# Side-chain replacements in a minibinder against cobyric acid synthase

The target was the GATase cobBQ-type domain of cobyric acid synthase from Listeria monocytogenes serovar 1/2a.

Target sequence: LLDIAIICLPRISNFTDFHSLEIQPEISLRYIRNLADFGKPDLVIIPGSKNTLEDMAFLEESGLKKAIQNFAENAGKVIGICGGYQMLGQKMLDPDQVESKQLEIAGLGLLDTETIFLDQKRTTQITGVTHSGEAVEGYEIHMGETKRGESTSPFCKIKAVNGNEETHQDGAISANKNIIGTYIHGIFDNDVF

Starting binder: MTEEERLLLEIVRYIQLVKGRNDQVHDELLFQFIFAVVYRGSGRGLELAKELYEKAKRMAAEN

Co-folded model of the target and the binder:
Amino acid sequence: LLDIAIICLPRISNFTDFHSLEIQPEISLRYIRNLADFGKPDLVIIPGSKNTLEDMAFLEESGLKKAIQNFAENAGKVIGICGGYQMLGQKMLDPDQVESKQLEIAGLGLLDTETIFLDQKRTTQITGVTHSGEAVEGYEIHMGETKRGESTSPFCKIKAVNGNEETHQDGAISANKNIIGTYIHGIFDNDVF
Amino acid sequence: MTEEERLLLEIVRYIQLVKGRNDQVHDELLFQFIFAVVYRGSGRGLELAKELYEKAKRMAAEN
């Protein structure tokens, strides 16, 4: 079986994003809440969070931050979605205290990105293509901006926004290509089923 | 077992064969397998599974 570990963040935004993967017989999909359950997965997914800065503190306190970092440093594959993408970066800035009382929190340091949380939320329906050519669709949802540094490249190219042709880049992929972040909510969901 | 279901099972076997031999190939096939699963049961799903099966077979033989 392919072993997919979803980090069960205390403020996880949506459990149903992974249903298509969960029902696949060849996939062992498991939600983990503590270090003892981490194991040796084939893939770690950090999902979206209703409070990214507080859930980053959870990762530190639980020991999962270090486990994810070690896994990634040993060529483990990690995908972060929305808040999970924000956590993958070098740091997260919250100057207006939108997410917490802290103005700045260090991320996992796995992507050369920095996120600034903003007081406005943007939601758009999108279609596009990944860095390796896979068609994607979903909703681009975030409260902030993430800037890529020189050692990352974009994960995907958005080609349509709310049904209109509009191009822009989303997400980041590490130089070794094992770390991927994206703002596309529902990227692994299949509502057409 | 449908053709798509059989192909997905065989793709997983190839992904496991390259694990530990070439981690970049393993990760690439795993990522593409996820999308074959996401689009499973659609008209695009069977095509994706067929394409990925041939790629996985070739890459496993090369590694």

All structures and binding outcomes here were predicted from computer models, not measured.

## Step 1: L30I+R40F

The binder's Leu30, in helix 2, rested against target Leu2 and Asp42, while its loop residue Arg40 hydrogen-bonded to Gln24 and touched Phe193. Following L30I+R40F, predicted binding was sharply reduced. No reliable pose emerged, so neither replacement could be singled out, and the starting design remained the baseline.

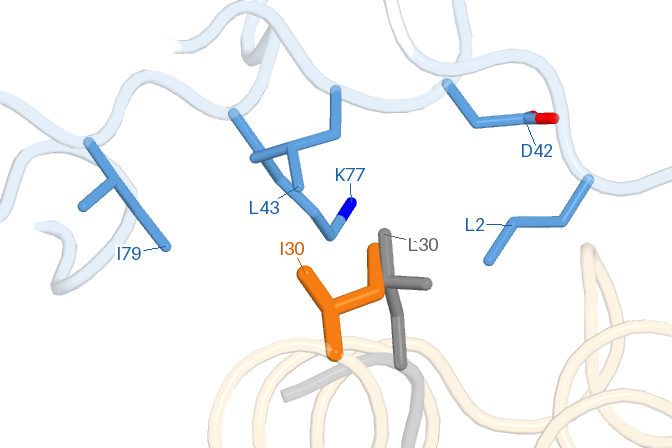
L30I near target Leu2 and Asp42, with the old side chain gray, the new one orange and target residues blue. Throughout, dashed lines are the polar contacts of just the one model drawn; the text counts only contacts that most of the models share.

## Step 2: V38F

Binder Val38, late in helix 2, touched target Phe188, and its backbone hydrogen-bonded to Asn190. Once V38F was made, the modelled interaction was severely undermined. The ring reached target Phe18, Leu21, Ile81 and Phe188, but the binder shifted and its Ile15, Asp23 and His26 lost contacts. The rigid ring probably did not fit the original arrangement.

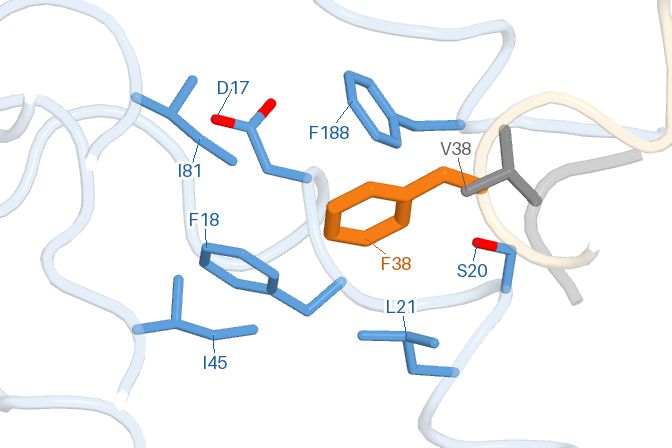
V38F near target Phe18, Leu21 and Phe188, with the old binder overlaid on the new pose.

## Step 3: F35N

Phe35, on binder helix 2, lay against target Glu134, Val136, Ile187 and Phe188. For F35N, the predicted outcome was a large loss of affinity. The binder could not be placed with confidence; a small polar amide was presumably a poor match for this mostly greasy patch.

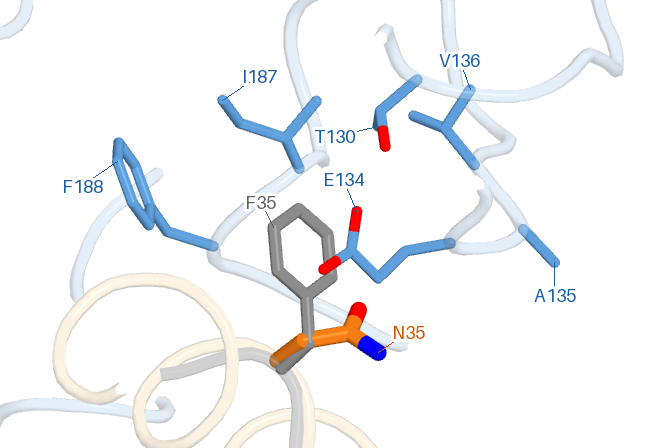
F35N beside target Glu134, Val136, Ile187 and Phe188.

## Step 4: D23I+I34L+V38A

Along binder helix 2, Asp23 touched target Ala75, Ile34 met Leu21 and Phe188, and Val38 met Phe188 and Asn190. Under D23I+I34L+V38A, interaction was predicted to be strongly disfavoured, with no dependable pose. Alanine may have covered target Phe188 too thinly, but it was not tested alone.

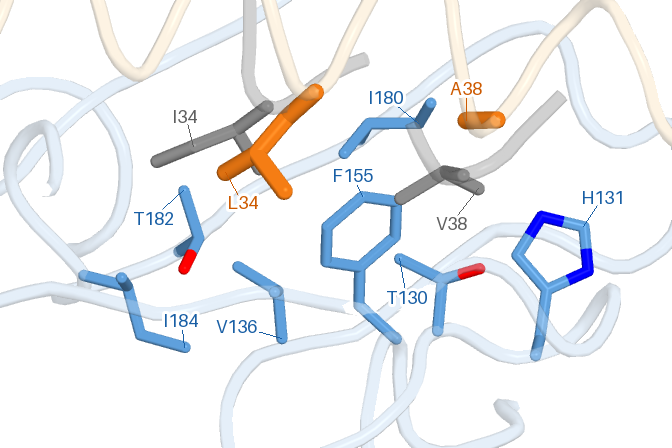
I34L and V38A near target Val136, Phe155 and Ile180, with the old binder overlaid on the new pose.

## Step 5: F35M

This replacement exchanged the binder's ring against target Glu134, Val136, Ile187 and Phe188 for a flexible thioether. F35M, placed in the baseline, shifted computed binding very unfavourably. Methionine kept only Glu134, and binder helix 1 lost contacts with target Leu1 and Leu2. With these neighbours, it apparently could not stand in for the ring.

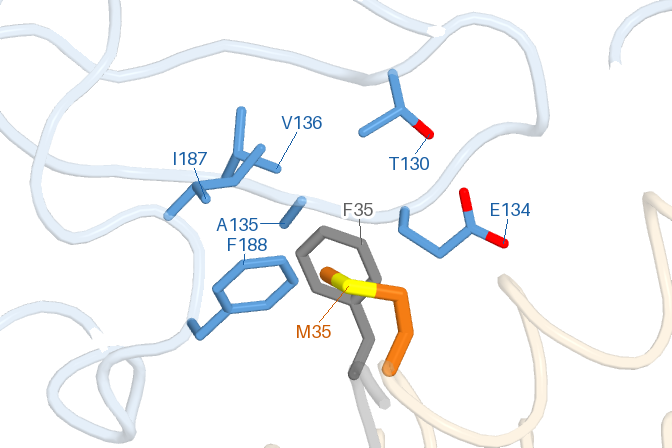
F35M beside target Glu134, Val136 and Phe188.

## Step 6: F35M+V37K+R40I

Binder Val37, in helix 2, touched target Leu21 and Gln24; Phe35 covered the Val136 patch, and Arg40 bonded to Gln24. Put simply, F35M+V37K+R40I was expected to make the binder stick far less tightly. The pose was unresolved, though a charge beside hydrophobic target Leu21 may have contributed.

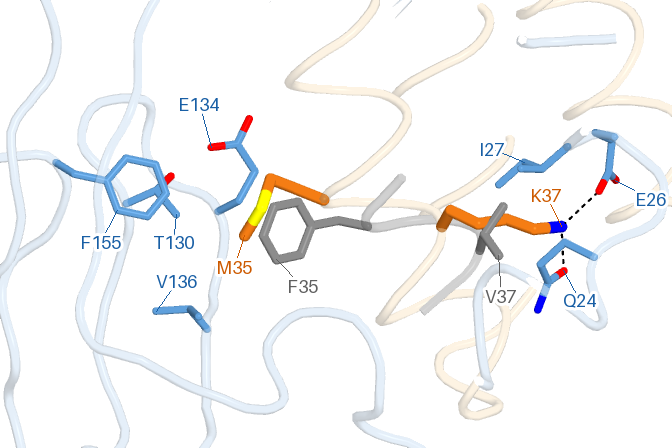
F35M and V37K with target Gln24, Glu26, Glu134 and Val136.

## Step 7: F31A+V37T+R40S

Phe31, midway along binder helix 2, nestled among target Lys77, Ile79, His131, Glu134, Phe155 and Ile180. Binder Val37 and Arg40 both met target Gln24. Following F31A+V37T+R40S, predicted binding fell steeply, leaving no trustworthy pose. Emptying the ring's pocket was a plausible cause, inseparable here from the other replacements.

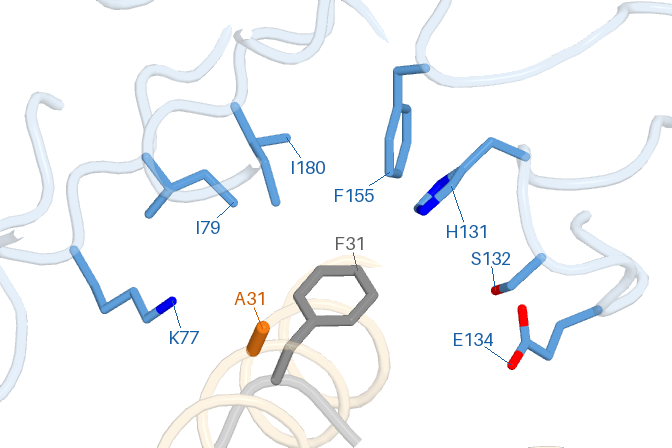
F31A among target Ile79, His131, Phe155 and Ile180.

## Step 8: D27N+F35M+R40Y

Asp27, on binder helix 2, leaned on target Lys77, Phe35 on the Val136 patch, and Arg40 on Phe193. Once D27N+F35M+R40Y was made, the modelled interaction was weakened. In a different pose, binder Asn27 hydrogen-bonded to target Lys77 and the Lys177 backbone, Met35 met Ile184 and His185, and Tyr40 only grazed Ser20 and Phe188. These contacts seemingly did not repay those given up.

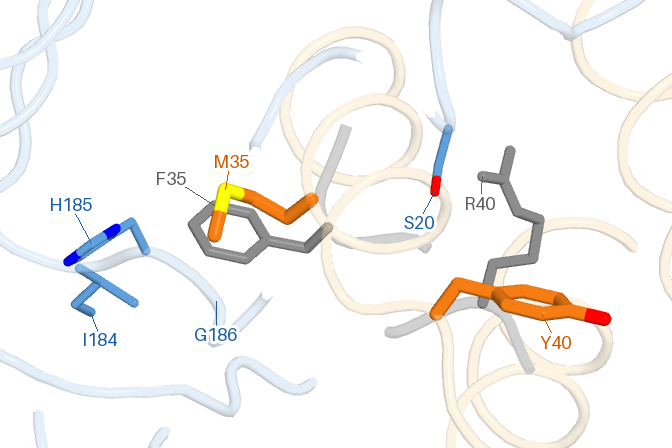
F35M and R40Y near target Ser20, Ile184 and His185, with the old binder overlaid on the new pose.

## Step 9: H26F+V38K+R44G

On binder helix 2, His26 touched target Asp42 and Val38 touched Phe188; Arg44, in helix 3, brushed Ala135. For H26F+V38K+R44G, the prediction was a loss of affinity. The pose shifted, with binder Phe26 against target Leu2 and Asp42 and Gly44 making no lasting contact. Lys38 reached target Phe18 and the Asp17 backbone and formed a salt bridge with Asp189, perhaps pulling the binder out of position.

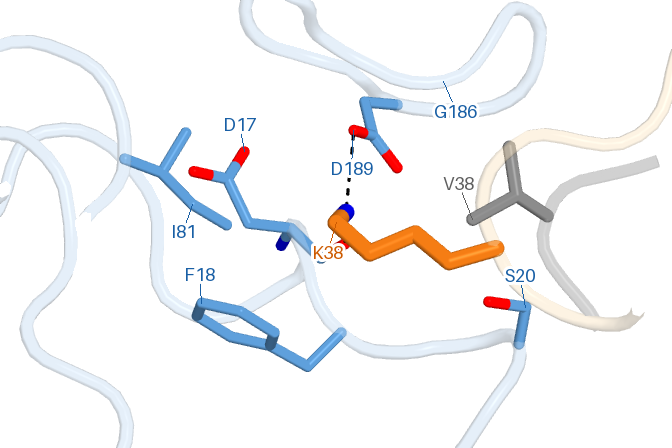
V38K near target Asp17, Phe18 and Asp189, with the old binder overlaid on the new pose.

## Step 10: Q32Y+Y39H+R40W

In and just beyond binder helix 2, Gln32, Tyr39 and Arg40 hydrogen-bonded to target Glu134, the Ala135 backbone and Gln24, respectively. Under Q32Y+Y39H+R40W, the computed interaction was heavily disfavoured. Disrupting those bonds may have mattered, but there was no credible pose to confirm it.

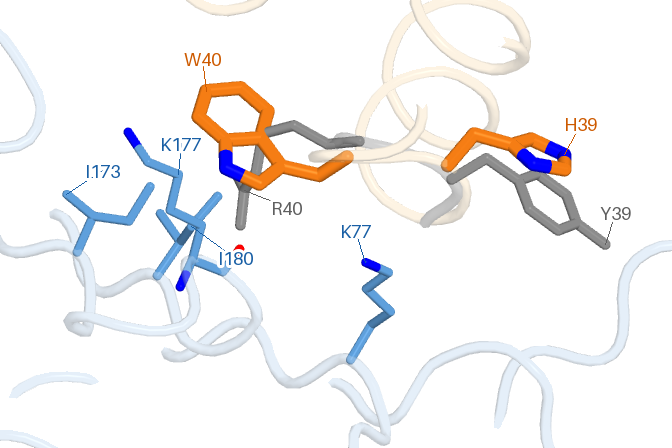
R40W and Y39H near target Lys77, Ile173 and Lys177, with the old binder overlaid on the new pose.

## Step 11: D27H+V38M

Binder Asp27 lay against target Lys77, and Val38 against Phe188. D27H+V38M left predicted binding about where it was, so the baseline stood. Binder His27 touched target Lys77 and Asn178 and bonded to the Ala75 backbone, while Met38 contacted Phe188 and Asn190. Flexible, uncharged methionine probably fitted more easily than phenylalanine or lysine had.

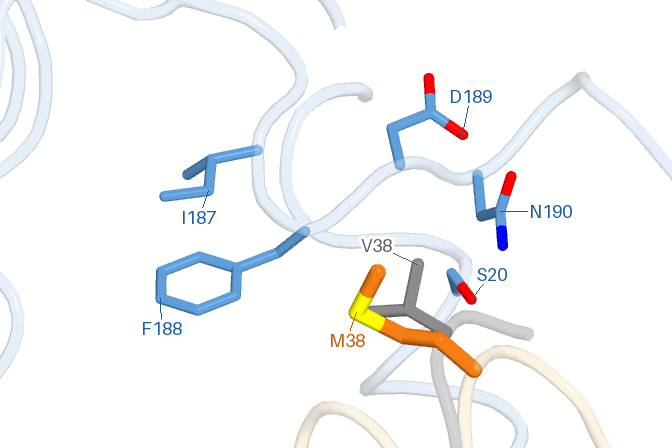
V38M beside target Phe188 and Asn190.

## Step 12: H26Y+I34L+R40N

Binder His26 met target Asp42, Ile34 met Leu21 and Phe188, and Arg40 met Gln24 and Phe193. In short, H26Y+I34L+R40N was predicted to make the binder stick less tightly. Tyr26 hydrogen-bonded to target Asp42 and Leu34 added target Leu43, but Asn40 only skimmed Gln24 and Asn190. Losing arginine's reach may have outweighed the gains.

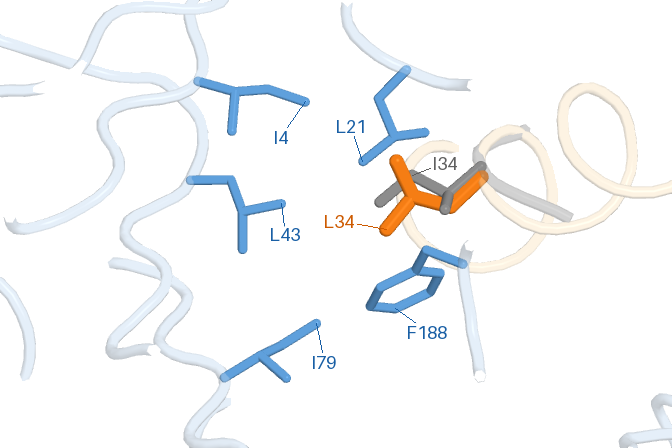
I34L among target Leu21, Leu43 and Phe188.

## Step 13: L30Y+F31L+Y39I

Binder Leu30 touched target Leu2 and Asp42, Phe31 filled the Phe155 pocket, and Tyr39 bonded to the Ala135 backbone. Following L30Y+F31L+Y39I, computed binding was greatly reduced, and the pose was uncertain. Crowding at position 30 and an underfilled pocket were both possible causes.

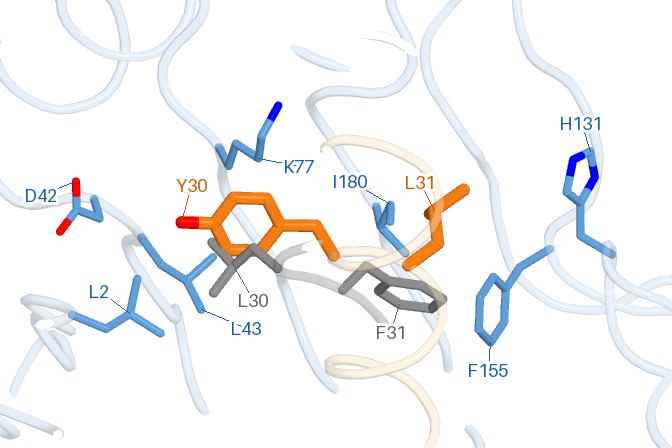
F31L and L30Y with target Leu2, Asp42, Phe155 and Ile180.

## Step 14: D23I+D27N+L30I

Binder Asp23 touched target Ala75, Asp27 touched Lys77, and Leu30 touched Leu2 and Asp42. Once D23I+D27N+L30I was made, the predicted interaction was strengthened, and this became the baseline. Ile23 stayed on target Ala75, Ile30 kept Asp42, and Asn27 kept Lys77 while hydrogen-bonding to the Ala75 backbone. An amide can donate to a backbone carbonyl as aspartate cannot, and isoleucine suits a nonpolar neighbour. Either may have helped, but neither was isolated.

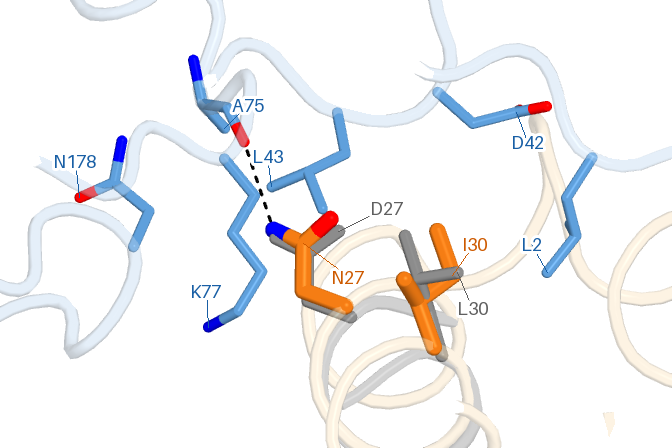
L30I and D27N with target Asp42, Ala75 and Lys77.

## Step 15: I34L+F35M

In the new baseline, binder Ile34 touched target Leu21 and Phe188, while Phe35 reached only Glu134 and Val136. For I34L+F35M, the predicted outcome was a gain of affinity, and both were carried forward. Leu34 kept the same partners, Met35 touched only target Glu134, and the backbones of binder Val37 and Arg40 gained hydrogen bonds to target Asn190.

F35M alone had been very costly in step 5, so its effect appeared to depend on context. Leu34, the step 14 replacements or both may have let the helix settle differently.

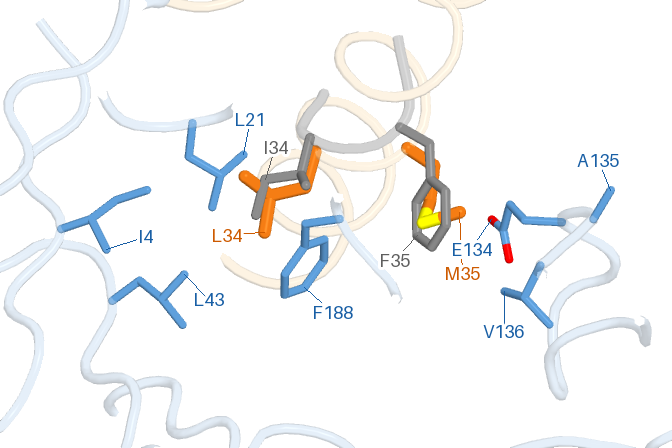
I34L and F35M with target Leu21, Glu134 and Phe188.

## Step 16: K19A

Lys19, in the binder loop before helix 2, formed a salt bridge with target Asp42. Under K19A, the modelled interaction was essentially unaffected, and the baseline kept lysine. Ala19 made no persistent contact, suggesting that the bridge contributed little, as is common for solvent-exposed ion pairs.

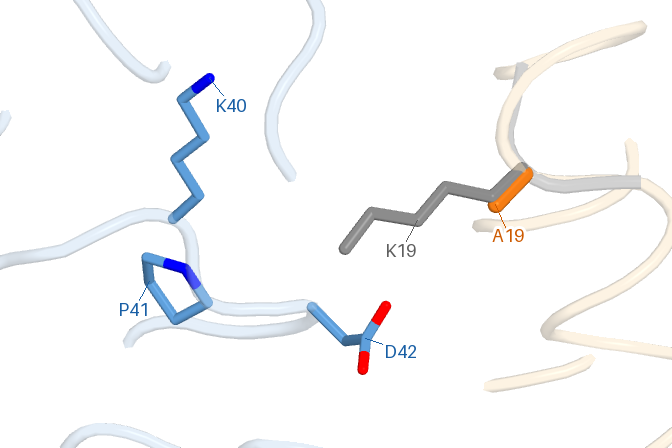
K19A near target Lys40, Pro41 and Asp42.

## Step 17: Q16R+Q32E+R40F

Gln16, on binder helix 1, hydrogen-bonded to target Asp42 and the Leu1 backbone, and Gln32 brushed Glu134. Binder Arg40 now engaged target Gln24, Pro25 and Asn190 and formed a salt bridge with Glu26. Placed in the baseline, Q16R+Q32E+R40F shifted predicted binding far downward, with no reliable pose. Losing the bridge or putting an acid near target Glu134 could have contributed.

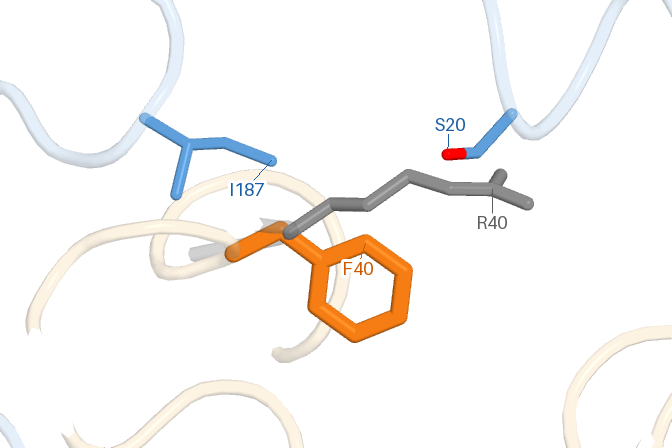
R40F near target Ser20 and Ile187, with the old binder overlaid on the new pose.

## Step 18: E5N

Glu5, on binder helix 1, made glancing contact with target Glu26. Put simply, E5N was predicted to make the binder stick slightly more tightly, and it was kept. Asn5 made equally faint contact, so the contacts did not explain the gain, though less repulsion between acids was possible.

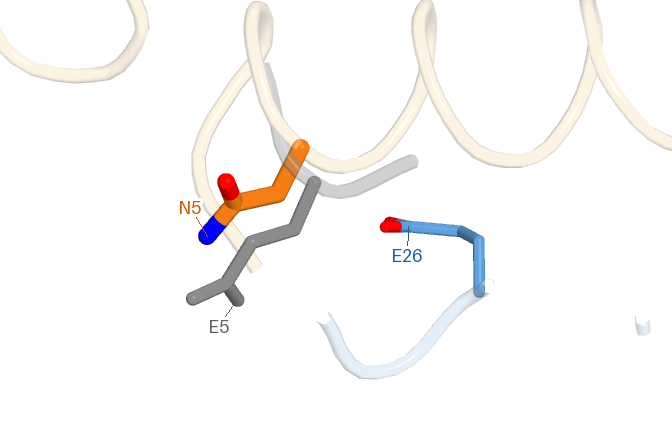
E5N beside target Glu26.

## The resulting design and the target's preferences

The best design carried E5N+D23I+D27N+L30I+I34L+F35M. It had a confidently modelled interface and ranked far above the start in predicted binding.

Final binder: MTEENRLLLEIVRYIQLVKGRNIQVHNELIFQFLMAVVYRGSGRGLELAKELYEKAKRMAAEN

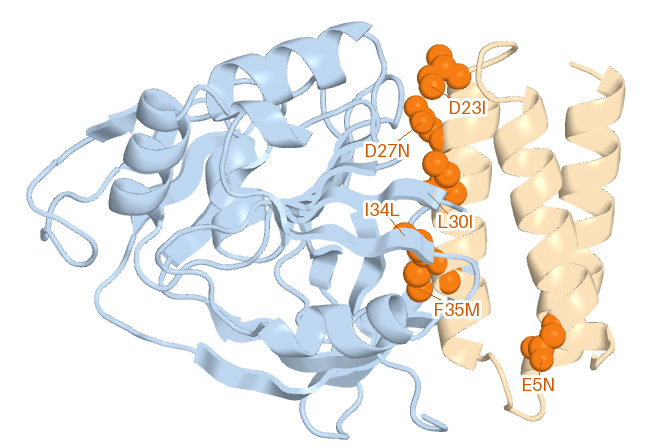
The final complex, with the target pale blue, the binder pale orange and side chains that differ from the start as orange spheres.

The predictions favoured a hydrophobic face on binder helix 2: Phe31 against target Phe155 and Ile180, Phe33 against Leu2 and Ile27, and medium-sized aliphatic residues at 34 and 38 against Phe188. Binder Ile23, Asn27 and Ile30 were favoured as a group near target Ala75, Lys77 and Asp42. Around this face, binder Val12 and Ile15 covered target Leu2, while Gln16 and His26 hydrogen-bonded to Asp42; the Lys19 salt bridge appeared dispensable.

Every variant lacking binder Phe31 or Arg40 ranked lower, so the predictions supported keeping that ring and a long cation near target Gln24 and Glu26, although neither was replaced alone. They argued against phenylalanine at 38 and asparagine at 35 and, less directly, lysine at 37 or 38. Methionine at 35 was favoured only together with Leu34 in a binder already carrying Ile23, Asn27 and Ile30.